Researcher: An arginine on one loop of our target, a DUF1508 domain-containing protein from Chryseobacterium, meets both chains of the starting antibody Fv.

The target is MAKYIIRKSFDGKYWWVLIAPNGDNLLTSDAYTSKEGCLNGVQTSKESLKDSNFKMLMTARKYEPYFTQIADNYQILARSEIYPAAYARDAATDTVKNYAADAVIEDLS

The starting Fv is VH: EVKLLESGGGLVQPGGSLKLSCAASGFTSKFFTMNWVRQAPGKGLEWIGEIDRDGTEINYTPSLKDKFIISRDNAKNTLYLQMIKVRSEDTALYYCVRLLDMVQAFDSWGQGTLVTVSA VL: QAVVTQESALTTSPGETVTLTCRSSTGAVTEYQNANWVQEKPDHLFTGLIGGTDFRLPGVPARFSGSLIGDKAALTITGAQTEDEAIYFCALSTREADVFGGGTKLTVL

Computed backbone of the complex, before any changes:
């Protein structure tokens, strides 16, 4: 079972991570000023699962693969971990597409 | 509202030093790579360098490597540019720029602070 | 040391489509260069438009789009407006640095 985990940082901001059934971190969001905003972000992430919602990227200096989830209105939702290769990054996007819609929400804030 | 406010510019003699500051507000800067960019009078943009989120990786334009020191204080949400032994060609507006790492975009620019090096 | 080259000046008319290009001295521009486009208006007002080759930043008008065309990065303005008169800089990433082009002065008459 995949899950969204809600966290709160020291500065009072909220953010979420999406964890795969195997425990891997798939996505880490930016910070929200409120828990309601953070939970709305989770819902938008659950709805942003088309190929067009994923931008495949490389880091500039080290050419390290990662991806970003983007809503239909171009809102930037979350960033992935760094992967050792493009095929691993691409496979991780498939895991998001397959599991995020039904992921449970665990509030650890 | 994301804001970047540079300060510390002014008149300096050749051979002098100057430390510029960039105060960030509306976001938590430790989550972003930050950049310094300059524009000499009547010229285009020149990227000076970047500093990663926790300050462990700092990169400079190779020809500028020995002229500047970039640092950050994440507790103060502040970015710094130390200029050492300035020369007349260092006269420019100096900009603080946020990289939106998530999509590799220079998304937010400060207003710039003017450094004038007068021989 | 990479040199990034842009048209020095282009003229267009309101409603026309115009394309600005961005070339690297070291070879073809690919997704690895994370092409950025930045607009400069008087007095030294800089606004990010595009990053990661084709990602339009939030708040940027939909008439702006980024792409790769042949060996170059491109900024296309579909239906130019008089307020688009500005200087447009591109930046390309290398393994060592980001490098700005000389800028294109766009005139809208």
């Amino acid at each position: 079972m995949a899950k969204y985990i809600i966290r709160k940082s020291f500065d009072g901001k909220y953010w979420w991570v999406l964890i795969a059934p195997n425990g891997d971190n798939l996505l880490t969001s930016d910070a929200y000023t409120s828990k309601e905003g953070c939970l709305n972000g989770v819902q938008t992430s659950k709805e942003s699962l088309k190929d067009s919602n994923f931008k495949m990227l490389m880091t500039a200096r080290k050419y390290e693969p990662y991806f970003t989830q983007i809503a239909d209105n171009y809102q930037i939702l979350a960033r992935s971990e760094i992967y050792p290769a493009a095929y691993a990054r691409d496979a991780a996007t498939d895991t998001v597409k397959n599991y995020a819609a039904d992921a449970v929400i665990e509030d650890l804030s | 509202e994301v804001k970047l406010l540079e300060s510390g510019g002014g008149l300096v003699q050749p051979g002098g030093s100057l430390k510029l500051s960039c105060a960030a507000s509306g976001f938590t800067s430790k989550f972003f790579t930050m950049n310094w960019v300059r524009q000499a009078p009547g010229k285009g943009l020149e990227w000076i360098g970047e500093i990663d989120r926790d300050g462990t990786e700092i990169n400079y334009t190779p020809s500028l490597k020995d002229k500047f020191i970039i640092s950050r204080d994440n507790a103060k949400n502040t970015l710094y540019l130390q200029m050492i032994k300035v020369r007349s060609e260092d006269t420019a507006l100096y900009y603080c720029v946020r990289l939106l790492d998530m999509v590799q975009a220079f998304d937010s620019w400060g207003q710039g602070t003017l450094v004038t090096v007068s021989a | 040391q990479a040199v990034v080259t842009q048209e020095s000046a282009l003229t267009t008319s309101p409603g026309e489509t115009v394309t600005l290009t961005c070339r690297s001295s070291t070879g073809a521009v690919t997704e690895y260069q994370n092409a950025n486009w930045v607009q400069e208006k008087p007095d030294h007002l800089f606004t990010g438009l595009i990053g990661g080759t084709d990602f339009r930043l939030p708040g940027v008008p939909a008439r702006f789009s980024g792409s790769l065309i042949g060996d170059k990065a491109a900024l296309t303005i579909t239906g130019a407006q008089t307020e688009d008169e500005a200087i447009y800089f591109c930046a390309l990433s290398t393994r060592e640095a980001d490098v700005f082009g000389g800028g294109t002065k766009l005139t809208v008459l």

Modeller: That is Arg61. Numbering runs sequentially along each chain; H: and L: mark the heavy and light chains, and unprefixed residues are the target's. Every structure and outcome here is computed, not measured.

Researcher: Take H:Arg53→Leu + L:Tyr32→Asp + L:Arg95→Gly. In CDR-H2, H:Arg53 sits near like-charged Arg79. In CDR-L1, L:Tyr32 lies against Met58 and Tyr63; in CDR-L3, L:Arg95 meets Tyr63 and hydrogen-bonds to Arg61's backbone. Where does this land?

Modeller: Below the starting design in predicted binding. The like-charge pairing disappears, but so do the Met58 packing, that hydrogen bond and H:Glu57's salt bridge to Lys62, probably a greater loss.

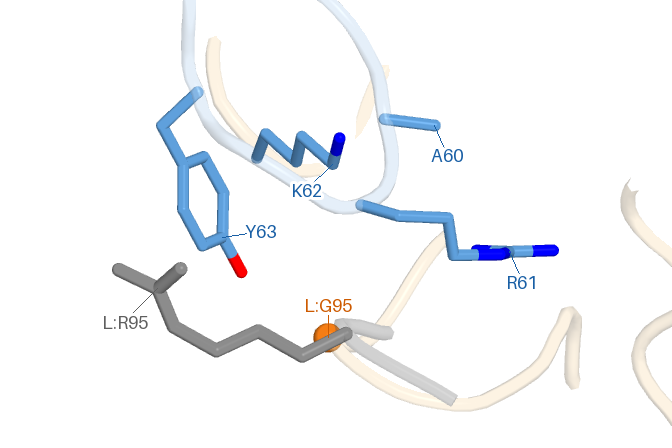
L:Arg95→Gly with Arg61 and Tyr63, the old side chain gray, the new orange and target residues blue. Dashes in these pictures mark polar contacts in a single prediction; only those that persist from model to model count as bonds in the text.

Researcher: H:Val103, in CDR-H3, rests on Ile76, and the backbone of L:Thr94, in CDR-L3, bonds to Arg61. Would H:Val103→Trp + L:Tyr32→Gly + L:Thr94→Gln tighten or loosen the grip?

Modeller: Loosen it greatly, by prediction. No reliable pose emerges, so crowding at Ile76 or lost tyrosine packing can only be guesses.

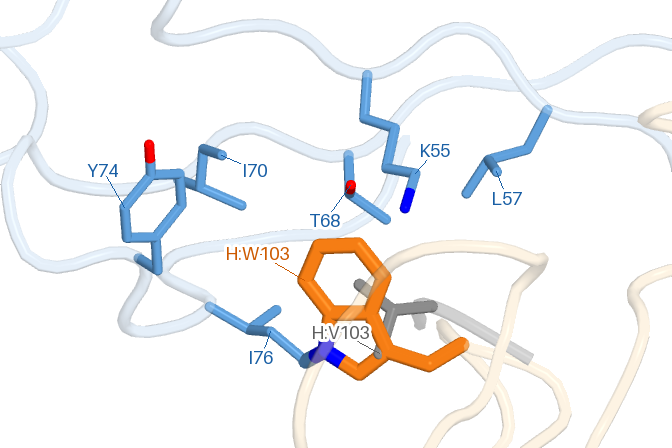
H:Val103→Trp with Ile70 and Ile76.

Researcher: Evaluate H:Asp101→Leu + H:Met102→Gln, in CDR-H3. Their backbones bond to Tyr66 and Thr68 respectively, and the methionine contacts Asp30, Ile76, Ala78 and Arg79.

Modeller: Predicted affinity increases, making this the running best. Both backbone bonds survive, and H:Gln104 gains one to Met58's backbone. The glutamine covers only Ile76 and Arg79, but leucine adds packing on Tyr66 and Arg79, plausibly suiting an aromatic neighbour better than a carboxylate does.

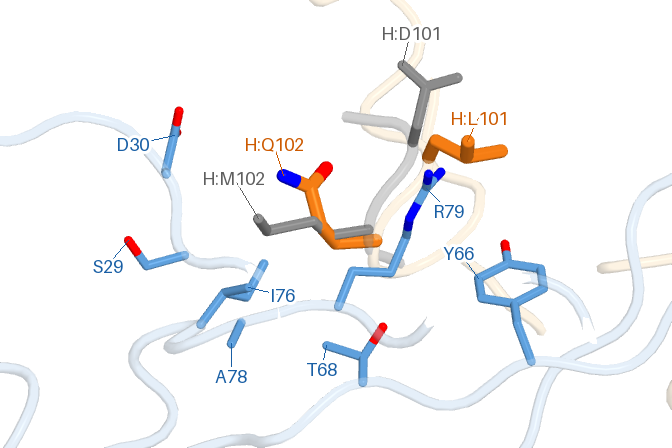
H:Asp101→Leu + H:Met102→Gln with Tyr66, Thr68 and Arg79.

Researcher: Is L:Gly51→Arg + L:Thr94→His likely to strengthen binding? The framework glycine grazes Lys55; the threonine bonds to Arg61.

Modeller: No, it probably weakens it sharply. The pose is too uncertain to read, though arginine beside Lys55 could bring both crowding and repulsion.

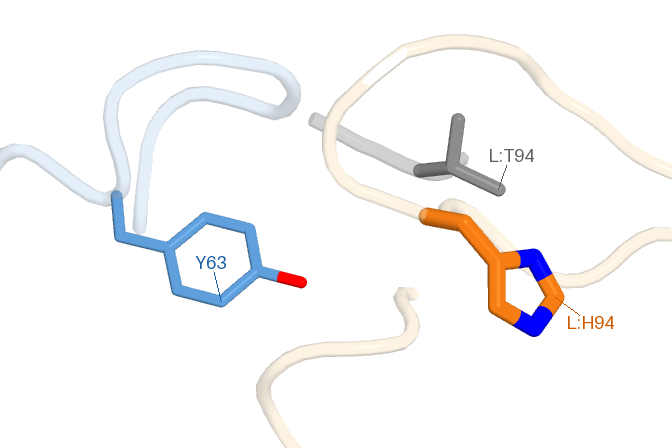
L:Thr94→His with Tyr63.

Researcher: Any benefit from H:Asp54→Glu + H:Gln102→Phe + L:Gln33→His? The CDR-H2 aspartate has no stable contact, H:Gln102 meets Thr68, Ile76 and Arg79, and L:Gln33, in CDR-L1, brushes Tyr63.

Modeller: None; it's a predicted liability. Phenylalanine reaches Asp30 and Ala78 too, but histidine makes no lasting contact, H:Leu101 leaves Tyr66's side chain and L:Tyr32 leaves Tyr63. Those losses may outweigh the gain.

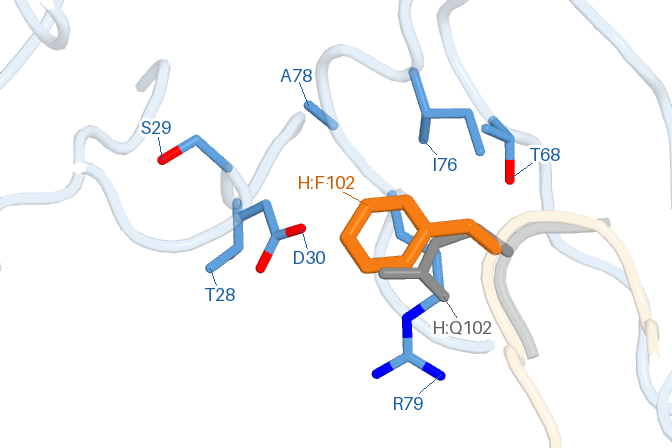
H:Gln102→Phe with Asp30, Ile76 and Arg79.

Researcher: Is the binder improved by H:Thr28→Leu + H:Leu101→Val + H:Gln104→Trp? The CDR-H1 threonine skims Lys13, H:Leu101 lies against Tyr66 and Arg79, and H:Gln104, also in CDR-H3, bonds to Met58 and Tyr66.

Modeller: It appears not; modelled binding worsens. H:Leu28 only grazes Asp11, and the shorter valine keeps just its backbone bond. Tryptophan trades the glutamine's hydrogen bonds for contact with Ala60, probably a poor exchange.

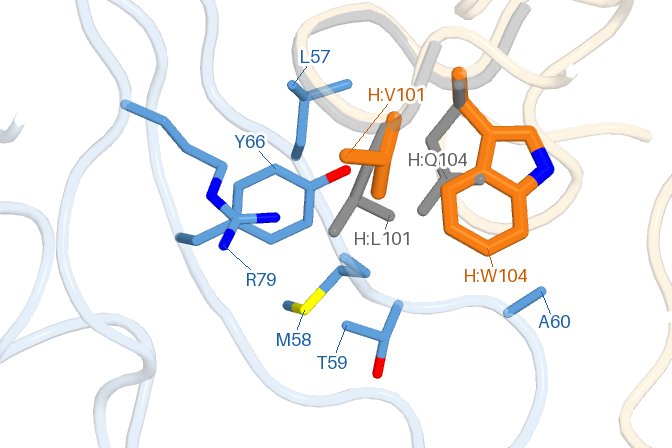
H:Leu101→Val + H:Gln104→Trp with Met58, Ala60 and Tyr66.

Researcher: L:Asp54, in CDR-L2, forms a salt bridge with Lys55, and L:Thr94 bonds to Arg61. Where does L:Asp54→Asn + L:Thr94→Ile land?

Modeller: Far below the running best, as predicted. The bridge becomes a hydrogen bond, presumably weaker. Isoleucine loses Arg61; neighbouring backbone takes over, but L:Arg95 comes off Tyr63, suggesting a rearranged loop.

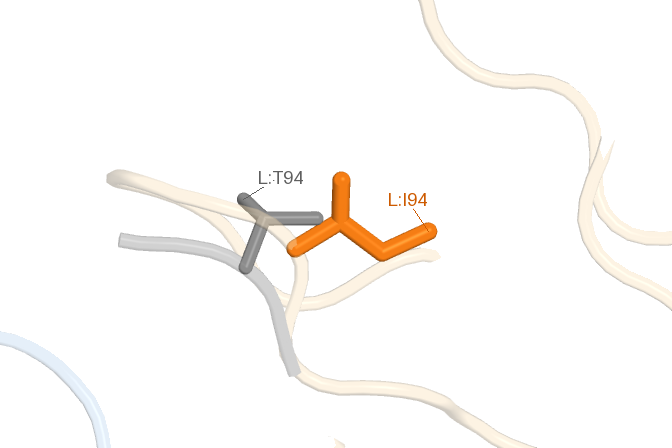
L:Thr94→Ile, with no target residue near enough to draw.

Researcher: Would L:Asp54→Glu + L:Arg56→Tyr tighten or loosen the grip? The aspartate pairs with Lys55, and its CDR-L2 neighbour brushes Tyr74.

Modeller: Loosen it greatly, the prediction says. Both contacts persist, yet H:Leu100 and L:Phe55 lose Ile76. The longer acid or the new ring may displace that hydrophobic packing.

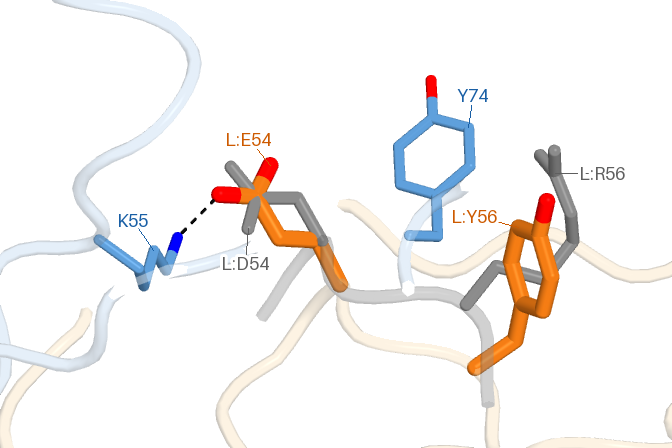
L:Asp54→Glu + L:Arg56→Tyr with Lys55 and Tyr74.

Researcher: Evaluate H:Leu101→Pro + H:Gln104→Ser + L:Ala97→Trp. The heavy-chain pair holds Tyr66, Arg79 and Met58; the CDR-L3 alanine's backbone bonds to Arg61.

Modeller: Computed affinity decreases steeply. Proline and tryptophan keep their backbone bonds, but the leucine's packing goes, and serine seems too short to replace glutamine's hydrogen bonds.

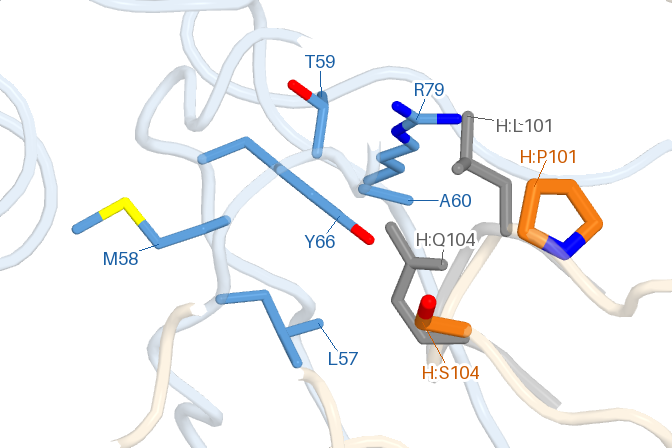
H:Leu101→Pro + H:Gln104→Ser with Met58, Tyr66 and Arg79.

Researcher: Is L:Gly51→Asp + L:Arg56→Gln + L:Arg95→Leu likely to strengthen binding? The first two lightly touch Lys55 and Tyr74; L:Arg95 rests on Tyr63.

Modeller: No, it probably weakens it badly, leaving no trustworthy pose. Both charges at L:51 have now appeared in losing variants, so space may be tight, though neither was tested alone.

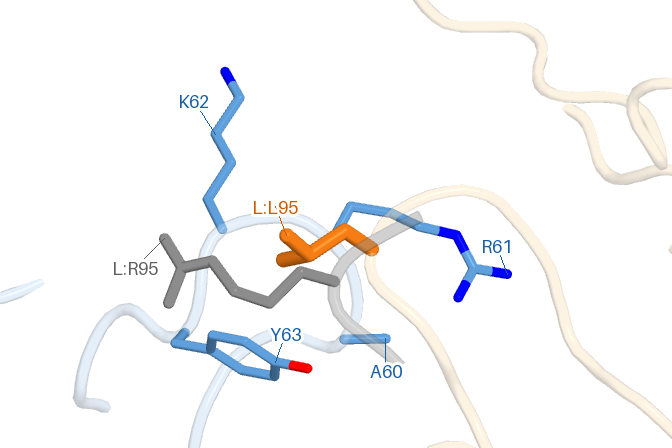
L:Arg95→Leu with Arg61 and Tyr63.

Researcher: Any benefit from L:Pro58→Tyr + L:Ser93→Lys + L:Asp98→Leu? The CDR-L2 proline skims Tyr74. In CDR-L3, the serine grazes Ala60 and Arg61, and the aspartate salt-bridges Arg61.

Modeller: None; it's a large predicted liability, with no dependable pose. Removing an acid and adding a base beside Arg61 is a plausible cause.

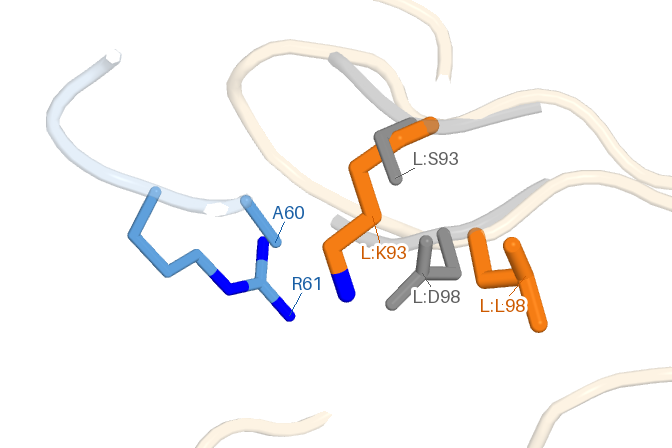
L:Ser93→Lys + L:Asp98→Leu with Ala60 and Arg61.

Researcher: Is the binder improved by H:Thr28→Val + L:Tyr32→Pro + L:Asp98→Pro? These residues meet Lys13, the Met58 and Tyr63 pair, and Arg61, respectively.

Modeller: It appears not; predicted binding worsens sharply, and placement is uncertain. The acid is gone again, and prolines could distort both light-chain loops.

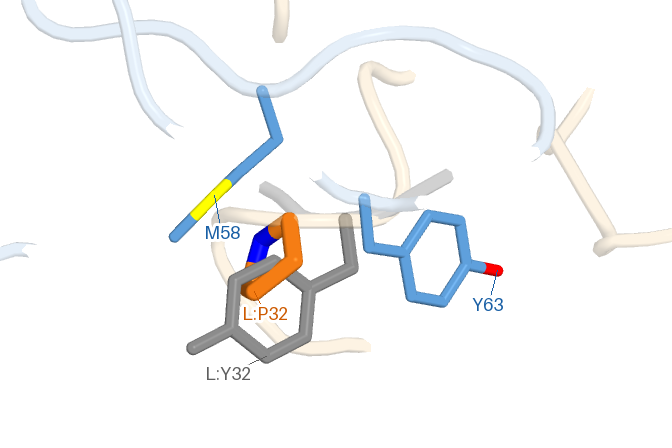
L:Tyr32→Pro with Met58 and Tyr63.

Researcher: Where does H:Leu100→Asp + H:Gln102→Phe + L:Leu57→Ile land? In CDR-H3, the leucine contacts Ile76, and the glutamine Thr68, Ile76 and Arg79. L:Leu57, in CDR-L2, makes no stable contact.

Modeller: Above the running best in prediction, replacing it. Aspartate only brushes Ile76, L:Ile57 stays clear and H:Leu101 loses its Tyr66 packing. However, phenylalanine spans Asp30, Thr68, Ile76, Ala78 and Arg79. H:Ser29 bonds to Asp30, H:Phe31 settles on Thr28 and Arg79, and H:Arg53 no longer crowds Arg79's charge. The same phenylalanine appeared in a losing step, so the combination seems to matter.

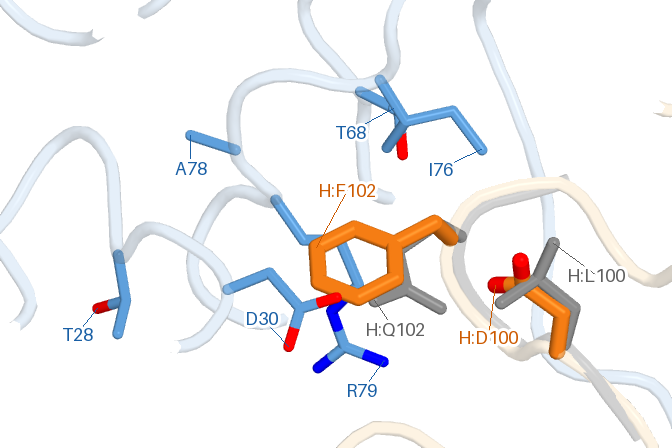
H:Leu100→Asp + H:Gln102→Phe with Asp30, Ile76 and Arg79.

Researcher: Would H:Ser29→Asn + H:Phe102→Trp + L:Asp54→Glu tighten or loosen the grip? The CDR-H1 serine bonds to Asp30, the phenylalanine covers the Ile76 patch, and the aspartate pairs with Lys55.

Modeller: Loosen it greatly, as modelled. The salt bridge holds, but asparagine loses Asp30. Tryptophan gains Ser29 while giving up its Thr68 packing, and H:Phe31 leaves Thr28, so the larger ring may fit poorly.

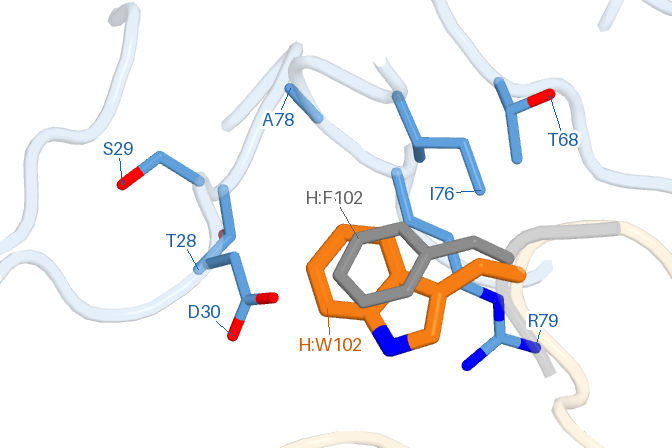
H:Phe102→Trp with Ser29, Thr68 and Ile76.

Researcher: Evaluate H:Ser29→Arg + H:Glu50→Arg + L:Ser93→Asn. H:Ser29 bonds to Asp30, H:Glu50 in CDR-H2 salt-bridges Arg61, and L:Ser93 grazes Ala60 and Arg61.

Modeller: Predicted affinity decreases steeply, despite H:Arg29 bridging to Asp30 and L:Asn93 bonding to Arg61 and Tyr63. Arg61 loses its bridge from H:50 and its bond from L:Thr94; the charge reversal is the likeliest cause.

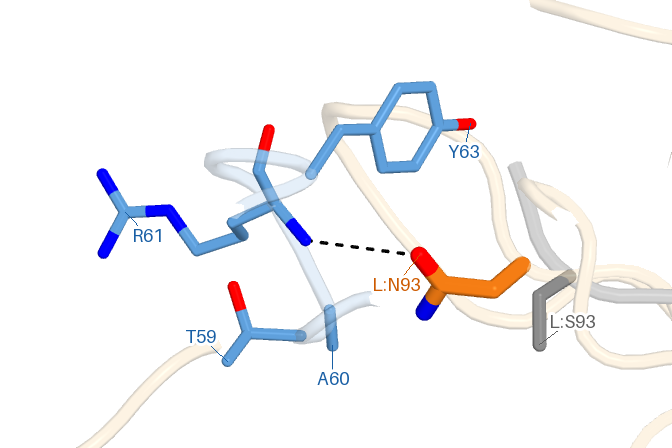
L:Ser93→Asn with Ala60, Arg61 and Tyr63.

Researcher: Is H:Asp54→Glu + L:Tyr32→Ile + L:Ser93→Gly likely to strengthen binding? The aspartate has no stable contact, the tyrosine now packs only on Met58, and the serine skims Ala60 and Arg61.

Modeller: Yes, likely; it becomes the running best. Glutamate stays clear, isoleucine meets both Met58 and Tyr63, and L:Asn34 bonds to Met58's backbone. The smaller isoleucine and glycine may let the light chain sit closer.

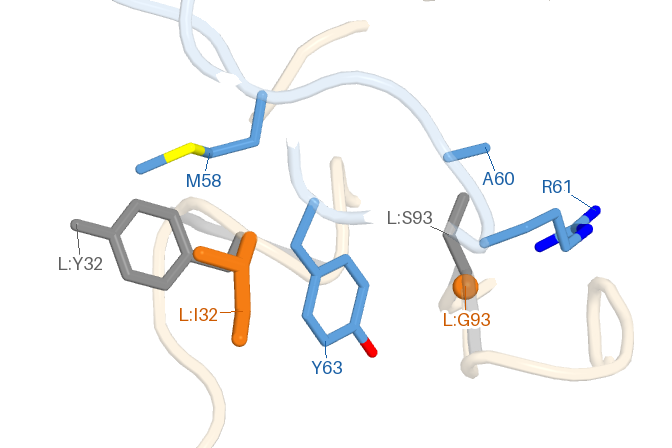
L:Tyr32→Ile + L:Ser93→Gly with Met58, Arg61 and Tyr63.

Researcher: Which design is best overall?

Modeller: That one, with a confident modelled interface and predicted binding far better than the start's. It carries H:Asp54→Glu + H:Leu100→Asp + H:Asp101→Leu + H:Met102→Phe + L:Tyr32→Ile + L:Leu57→Ile + L:Ser93→Gly.

Its sequence is VH: EVKLLESGGGLVQPGGSLKLSCAASGFTSKFFTMNWVRQAPGKGLEWIGEIDREGTEINYTPSLKDKFIISRDNAKNTLYLQMIKVRSEDTALYYCVRLDLFVQAFDSWGQGTLVTVSA VL: QAVVTQESALTTSPGETVTLTCRSSTGAVTEIQNANWVQEKPDHLFTGLIGGTDFRIPGVPARFSGSLIGDKAALTITGAQTEDEAIYFCALGTREADVFGGGTKLTVL

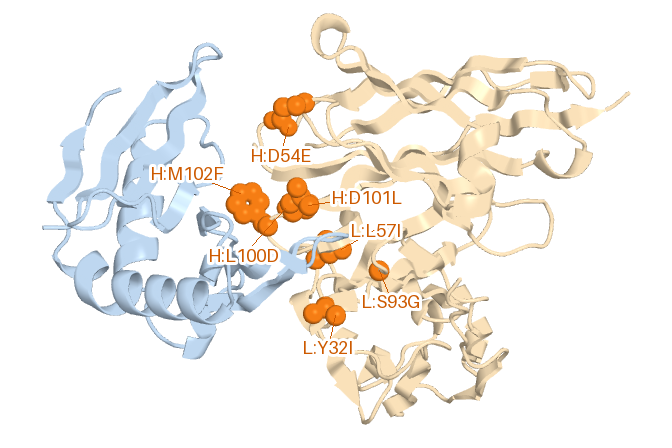
The final complex, target pale blue and binder pale orange, with side chains that differ from the start as orange spheres.

Researcher: What does this target want from a binder?

Modeller: The predictions favor acids at H:50 and L:98 for Arg61, supported by backbone bonds from L:Thr94 and L:Ala97, and aspartate at L:54 for Lys55. They favor hydrophobic cover for Ile76 from H:Phe102, H:Val103 and L:Phe55, with H:Phe31 against Arg79 and L:Ile32 against Met58 and Tyr63. Along the target's strands, they favor backbone bonds from H:Leu101 and H:Phe102 to Tyr66 and Thr68, plus H:Gln104's hydrogen bond to Tyr66.

They disfavor replacing those acids, adding positive charge at H:50 or L:93, enlarging L:Gly51, altering L:Thr94, and putting tryptophan or proline into CDR-H3. Every step combined mutations, so each single preference remains an inference.